# A nanobody against PurS

The site on PurS, a subunit of phosphoribosylformylglycinamidine synthase, poses a mixed chemical problem. A helix rich in acids and amides lies near a strand with backbone groups available for hydrogen bonding, while the neighbouring loops mix greasy and basic side chains. A binder has to cover the nonpolar surface without leaving polar groups buried and unpaired.

Target sequence: MSTYVVHVIIENKPNISDPEGDTILNDLVLKSKNSSIKKIRAGKILKFTIEASNKKKAEKTVENICQELRIFNPLVSNVVIETKTN

Starting nanobody: QVQLQESGGGSVQPGGSLTLSCAASGYTERITYMGWFRQAPGKENEGVAAISVKFGNTTYADSVKGRFTISRDNAKDTVYLRMNSLKPEDTAIYYCASSVFTGSGRRQLYYWGQGTQVTVSS

Backbone model:
């Protein structure tokens, strides 16, 4: 058994609005002299510290947890699951 | 590769019902979600319903909650969308979609059907 940190990176699908990114763009970045920035998209990273026998099992366990417990909404989100080794 | 084949589209009057089906074939062992998306003329693609293949839990768009039911045949890689109390606003091309985690970084990859037309009009 080893300790793994599995990152679940969650962001809205391209056609879904991103209020946090839009606010940063419109209320901060575009009010400065940074007109070259056309779009800002925000996301979340959930970091799962998990004991598992290998990296593949760690990632699969976190993937299953996300599906079972509805950690993200599959209709509106894109997700990347990746392991960081310490 | 995953292939998806929809069926069950058609025309109905408001208040009517239809059931859509989608059969998956190919490398189906890696599918994590199956679901339905729709696109009405001049509108953005909208997620309608999804079901977790492993756990069976479901997710619905607010606009269809209480009217639509997604289900999966446990013995087959087939999902159904039972649509009740249909409204003119439900008129769209309905696309079956499936997601897998594949590639570097275990990104979600989506496979799409060709779509089936649902028309709700008097």
């Amino acid at each position: 058994m080893s300790t793994y940190v599995v990152h679940v990176i969650i962001e809205n699908k391209p056609n879904i609005s991103d209020p946090e990114g839009d606010t940063i763009l419109n209320d901060l970045v575009l009010k400065s002299k940074n007109s070259s920035i056309k779009k800002i998209r925000a996301g979340k990273i959930l970091k799962f510290t998990i004991e598992a026998s290998n990296k593949k099992k760690a990632e699969k366990t976190v993937e299953n947890i996300c599906q079972e417990l509805r950690i993200f909404n599959p209709l509106v989100s894109n997700v990347v699951i990746e392991t960081k080794t310490n | 590769q995953v292939q998806l084949q929809e069926s069950g589209g058609g025309s109905v009057q408001p208040g009517g019902s239809l059931t859509l089906s989608c059969a998956a074939s190919g490398y189906t062992e890696r599918i994590t979600y199956m679901g339905w998306f729709r696109q009405a003329p001049g509108k953005e693609n909208e997620g309608v319903a999804a079901i977790s293949v492993k756990f069976g839990n479901t997710t619905y768009a607010d606009s269809v909650k209480g009217r639509f039911t997604i289900s999966r045949d446990n013995a087959k890689d087939t999902v159904y969308l039972r649509m009740n109390s249909l409204k003119p606003e439900d008129t769209a091309i309905y696309y079956c979609a499936s997601s897998v985690f594949t590639g570097s970084g275990r990104r979600q990859l989506y496979y799409w059907g060709q779509g089936t037309q649902v028309t709700v009009s008097s």

Every structure and outcome here is a model prediction, and experiments could show otherwise. Residues are numbered sequentially along each chain, without an antibody numbering scheme. Substitutions are always in the nanobody, and each mutant is built from and compared with the current lead, initially the starting design.

## The target's strand and helix

Problem: What does G105W+R106F+Q108D do in CDR3?

Solution: It ranks far lower, and the model cannot place it reliably. In the lead, G105 and Q108 hydrogen-bond to the backbone of target I81 and V79, while R106 touches target E59 and I81. Two aromatic groups and an acid may disrupt this strand pairing, but their effects cannot be separated.

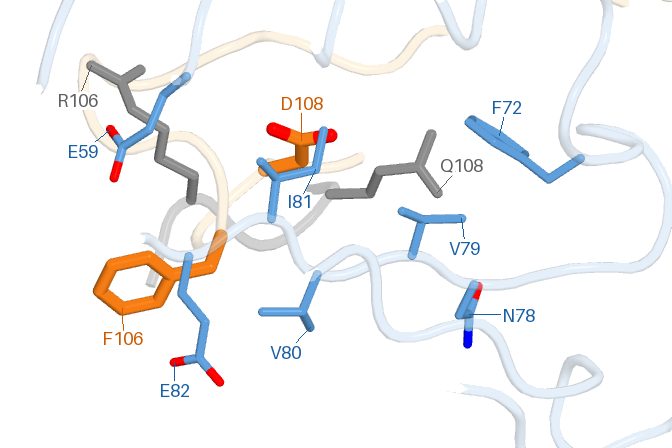
R106F+Q108D laid onto the earlier pose near target E59, V79 and I81, with old side chains gray, new ones orange and target residues blue. These views use one predicted model apiece and draw its polar contacts as dashes; the text goes by what most predictions agree on, which may be fewer bonds.

Problem: How does F55Y fare in CDR2?

Solution: It ranks about level, so the lead stays. Either ring rests on target helix residues N64, Q67 and E68, and the hydroxyl finds no new partner. Elsewhere, G105 loses its bond to target I81.

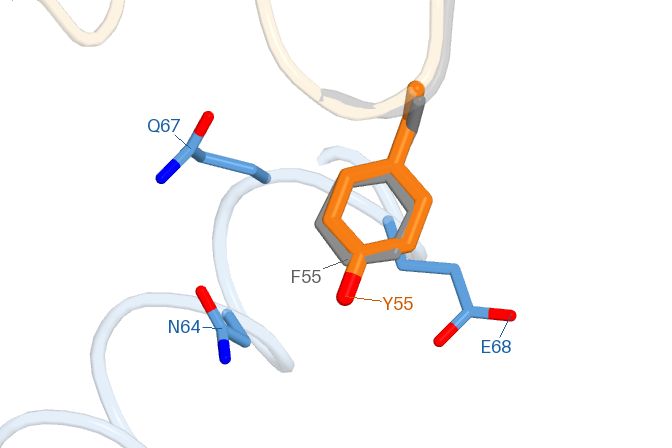
F55Y beside target N64, Q67 and E68.

Problem: What follows from S52L+N57G+F101R?

Solution: The mutant is far less likely to bind, by the model, and has no dependable pose. It removes side chains that hydrogen-bond to target Q67 (S52) and the backbone of target Q67 and E68 (N57). It also puts a charge where F101 covers target V79 and I81. Any of these could be costly.

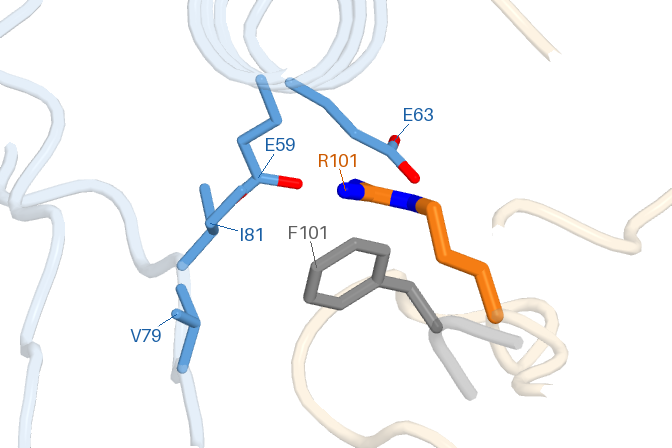
F101R laid onto the earlier pose near target E63, V79 and I81.

## CDR1 and CDR2 at the helix and adjoining loop

Problem: What is the effect of Y33I+K54M+T58L?

Solution: This is a much poorer predicted binder, with an uncertain placement. In the lead, Y33 of CDR1 spans target Q67, F72 and P74, K54 touches target N64, and the T58 backbone bonds to target R70. Losing the broad ring is a plausible cause, though this mutant does not isolate it.

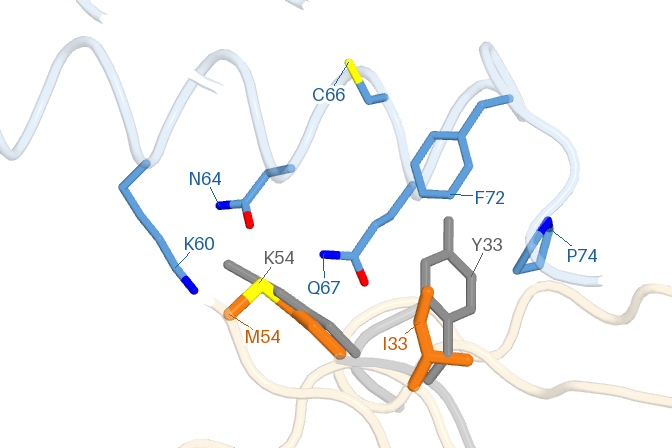
Y33I+K54M near target N64, Q67, F72 and P74.

Problem: What happens with A50W in CDR2?

Solution: It scores far below the lead, and no convincing complex emerges. The methyl group of A50 sits against target P74 and L75. Tryptophan matches their nonpolar character but probably cannot fit the space.

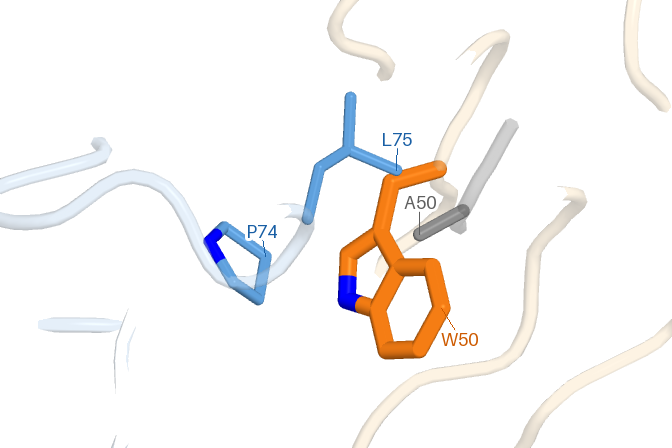
A50W beside target P74 and L75.

Problem: How does S52R+K54R+T58R compare?

Solution: It is expected to reduce affinity greatly, and its pose is unresolved. The original residues meet target Q67, N64 and R70, respectively. Although the helix is acidic, three arginines may crowd it or bring positive charge too close to target R70.

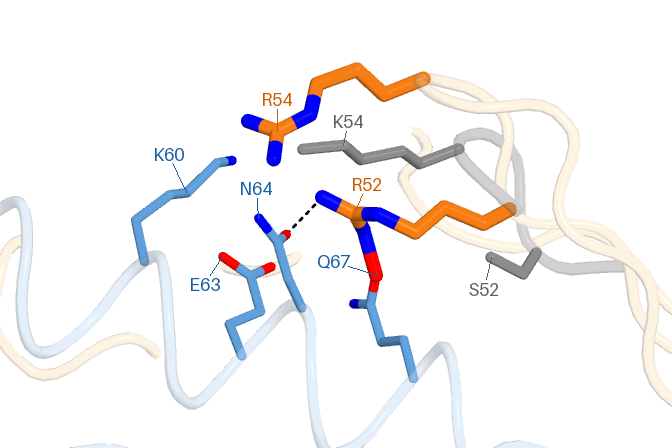
S52R+K54R near target E63, N64 and Q67.

## The CDR3 turn and the nonpolar patch

Problem: What does G105R change?

Solution: The ranking hardly moves, and the lead is unchanged. Arginine touches target V80 and forms a salt bridge with target E82, while the backbone bond to target I81 passes from position 105 to R106. An exposed ion pair may repay little more than the cost of shedding water.

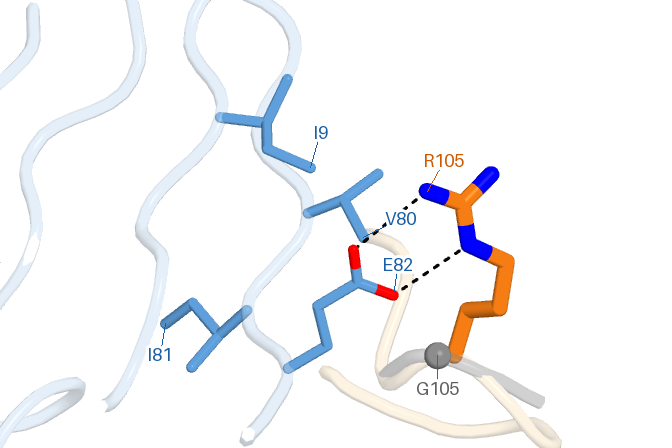
G105R beside target V80, I81 and E82.

Problem: Where does Y33F+T58Y+F101L rank?

Solution: It ranks far lower, with no trustworthy pose. Y33, by target Q67, F72 and P74, loses its hydroxyl, and F101, by target V79 and I81, loses its ring. Position 58 gains bulk near target R70. The substitutions at 33 and 101 look conservative, but no single culprit can be assigned.

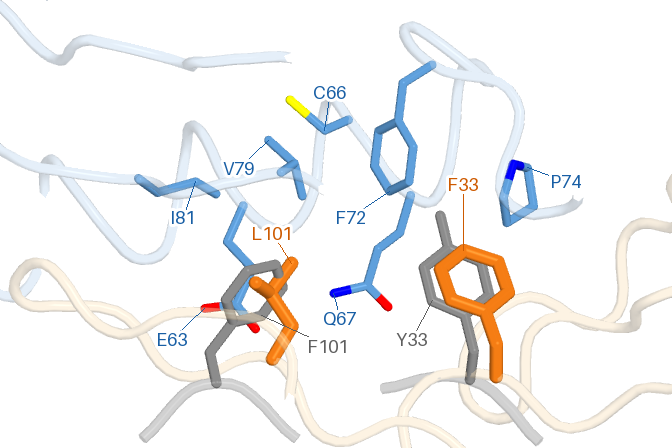
Y33F+F101L near target Q67, F72, P74, V79 and I81.

Problem: What comes of G105S?

Solution: It scores on a par with the lead and is not kept. Serine only grazes target V80, I81 and E82. R106 again takes over the bond to target I81, and T59 gains contact with target P74, without a clear predicted benefit.

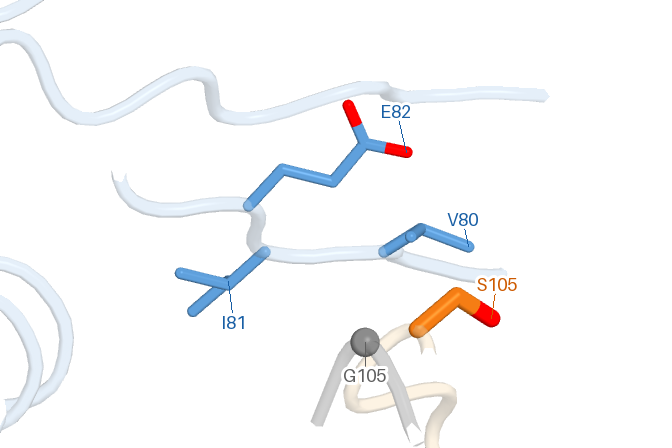
G105S near target V80, I81 and E82.

Problem: What does A50L+S52T+R107E do?

Solution: It is a far poorer predicted binder, which the model cannot position with confidence. It enlarges two small residues, A50 against target P74 and L75 and S52 against target Q67. It also reverses the charge of R107, which lies on target V80. Crowding or repulsion from the acidic target could be responsible.

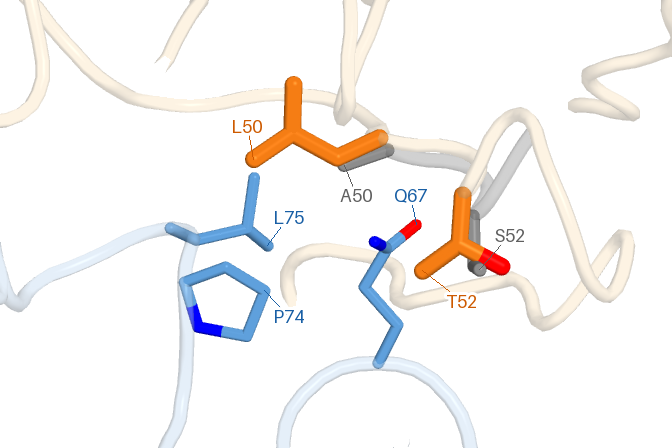
A50L+S52T near target Q67, P74 and L75.

Problem: How does F101R+Q108N+Y110A fare in CDR3?

Solution: It ranks lower. R101 forms a salt bridge with target E63 but gives up target V79 and I81. N108 loses the hydrogen bonds to target V79, and A110 loses the one to target K13. Elsewhere, K54 gains a bond to target N64, while T32, N45 and R106 each lose a contact. The new polar links apparently fail to offset the losses.

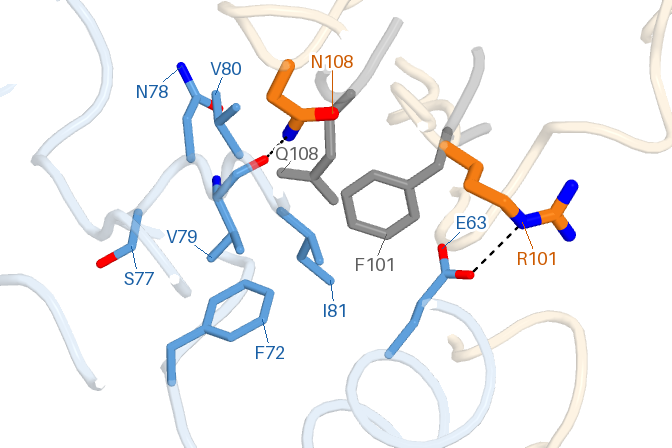
F101R+Q108N near target E63, V79 and I81.

Problem: What is the result of G105P?

Solution: It is a better predicted binder and becomes the current lead. Proline nestles against target V80 and E82, and R106 inherits the backbone bond to target I81, though Q108 loses its backbone-to-backbone bond with target V79. Arginine and serine produced the same handover without a gain, so proline's advantage may come from its compact ring stiffening the turn.

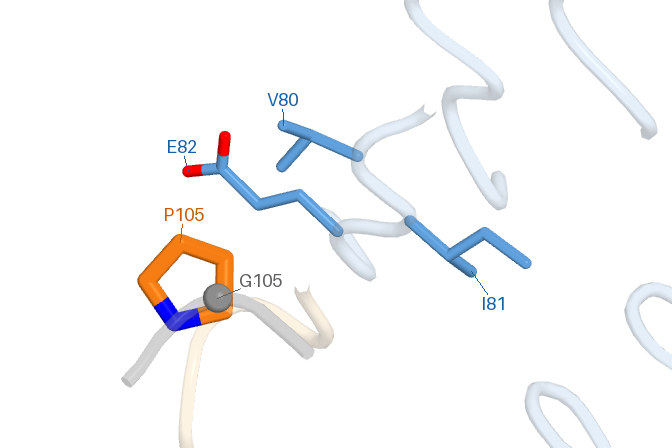
G105P beside target V80, I81 and E82.

Problem: What does F55Y+Q108L+Y110F do on top of P105?

Solution: It is expected to enhance affinity, and all three substitutions pass into the current lead. Y55 keeps the same helix contacts. L108 lies against target F72 and V79 and restores the backbone pairing with V79, while F110 trades a hydrogen bond to target K13 for contact with target P74. F55Y alone was neutral earlier, so better nonpolar coverage by CDR3 is the likelier explanation, although neither CDR3 substitution is tested alone.

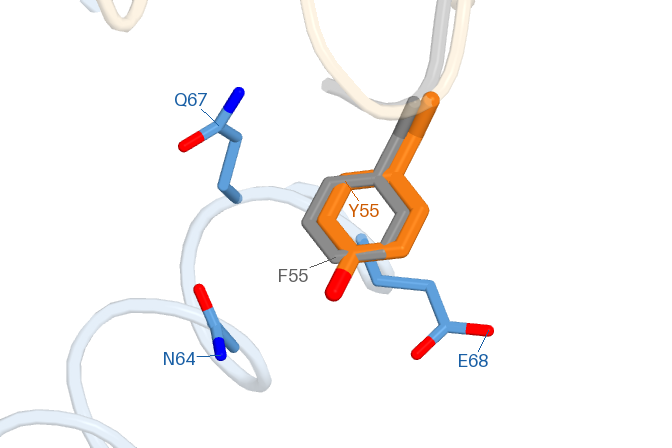
F55Y beside target N64, Q67 and E68.

## The CDR2 rim and the aromatic contacts

Problem: What is the effect of N57V?

Solution: It ranks about the same, leaving the lead in place. Valine gives up the hydrogen bonds to the backbone of target Q67 and E68 and leans on target E68 and R70. Those bonds appear dispensable when other contact remains.

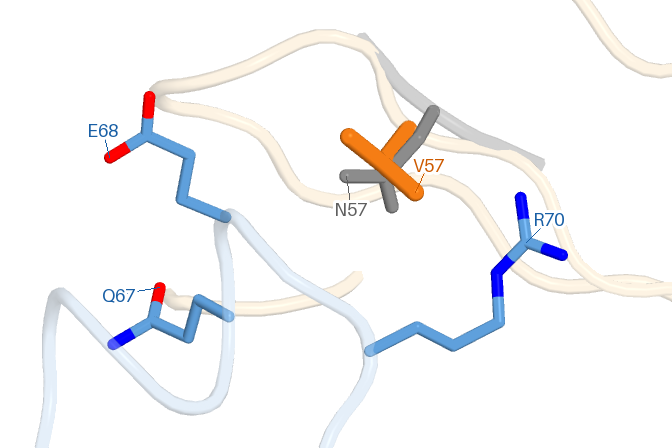
N57V near target Q67, E68 and R70.

Problem: How does F101N compare?

Solution: It scores far below the lead. Phenylalanine now covers target E63, F72, V79 and I81, whereas asparagine offers only a hydrogen bond to E63. This single substitution suggests that covering the nonpolar patch matters much more than pairing with the nearby acid.

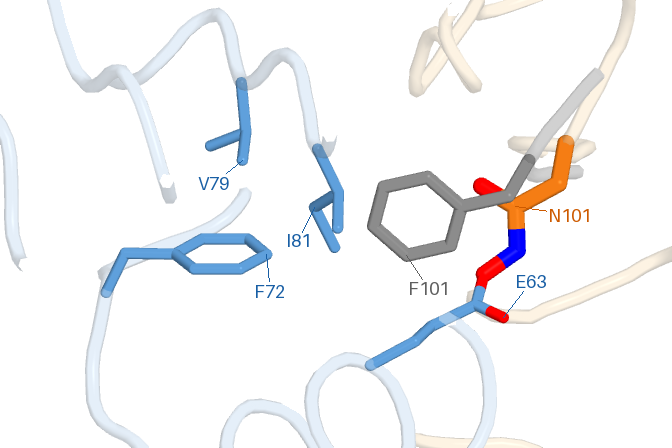
F101N near target E63, F72, V79 and I81.

Problem: What happens with T58L+R107L+F110D?

Solution: The mutant is less likely to bind, by the model. L58 retains the backbone bond to target R70, but L107 merely brushes target V79 and V80, where arginine lay firmly on V80. D110 exchanges contact with target P74 for a salt bridge to target K13. Reduced CDR3 packing is the probable cost.

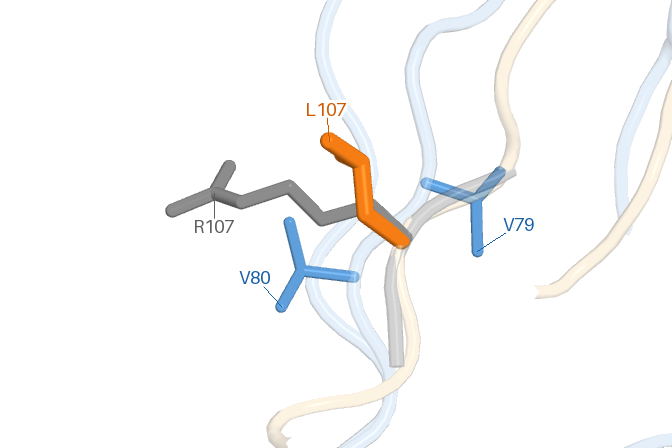
R107L near target V79 and V80.

Problem: What does T58P change?

Solution: It ranks level with the lead and is not adopted. The backbone bond to target R70 survives, presumably through the carbonyl, since proline has no amide hydrogen to donate. K54 gains contact with target N64, to little effect.

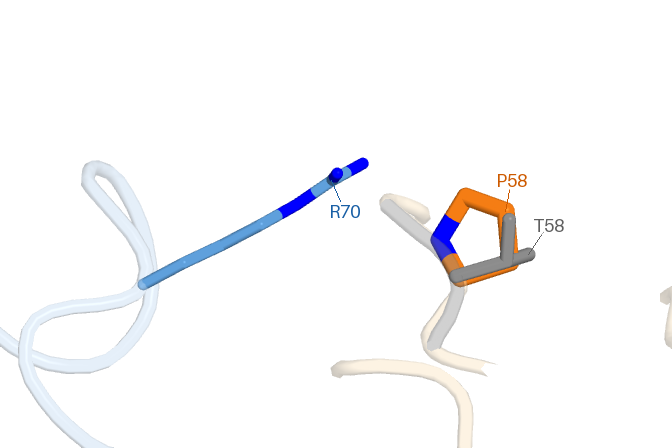
T58P beside target R70.

Problem: How does N57R fare?

Solution: Predicted binding is essentially unchanged, so N57 stays. Arginine keeps the bond to the backbone of target E68, loses that to Q67, and rests on target E68 and R70 without a salt bridge. Together with valine, it suggests a tolerant position.

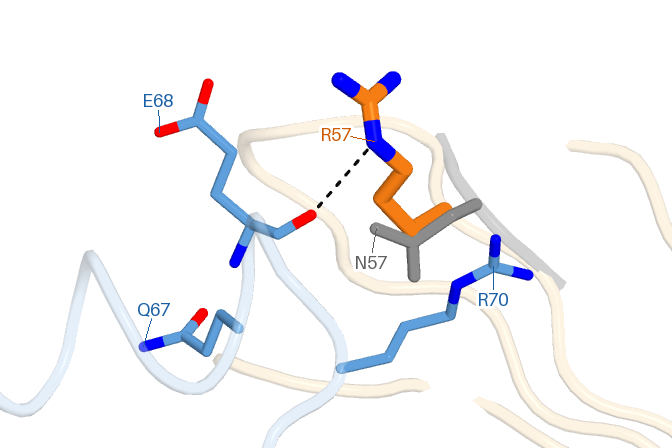
N57R near target Q67, E68 and R70.

Problem: What follows from Y33V?

Solution: It is a much poorer predicted binder and lacks a reliable pose. Valine is probably too short to span target Q67, F72 and P74 as tyrosine does. Both earlier mutants that replaced Y33 also fell sharply, though they carried other substitutions.

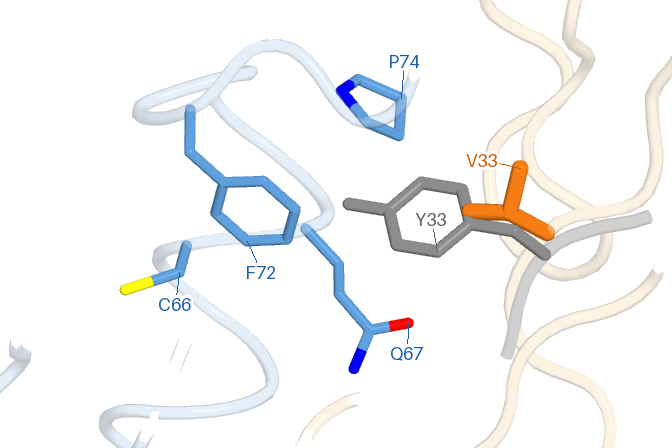
Y33V near target Q67, F72 and P74.

## The whole interface

The best design carries F55Y+G105P+Q108L+Y110F. It ranks far above the start, and its predicted interface is moderately confident.

Final nanobody: QVQLQESGGGSVQPGGSLTLSCAASGYTERITYMGWFRQAPGKENEGVAAISVKYGNTTYADSVKGRFTISRDNAKDTVYLRMNSLKPEDTAIYYCASSVFTGSPRRLLFYWGQGTQVTVSS

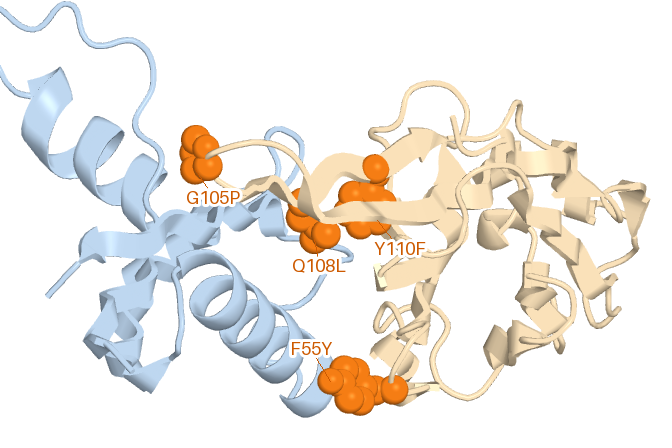
The final complex, with the target pale blue, the binder pale orange and side chains that differ from the start as orange spheres.

The predictions favor a binder that covers target F72, P74, V79 and I81 with well-fitted rings and nonpolar side chains. Y33 and F101 are the clearest anchors, and A50 appears to need a small side chain beside target L75. Along the strand, they favor proline at 105, with the backbones of 106 and 108 paired to target I81 and V79. Leucine at 108 and phenylalanine at 110 are supported as part of a combination.

Position 55 accepts either phenylalanine or tyrosine, 57 tolerates varied chemistry, and 58 seems to contribute mainly through its backbone. The predictions argue against bulk at 50, a short side chain at 33, and trading nonpolar coverage for a hydrogen bond or salt bridge, above all at 101.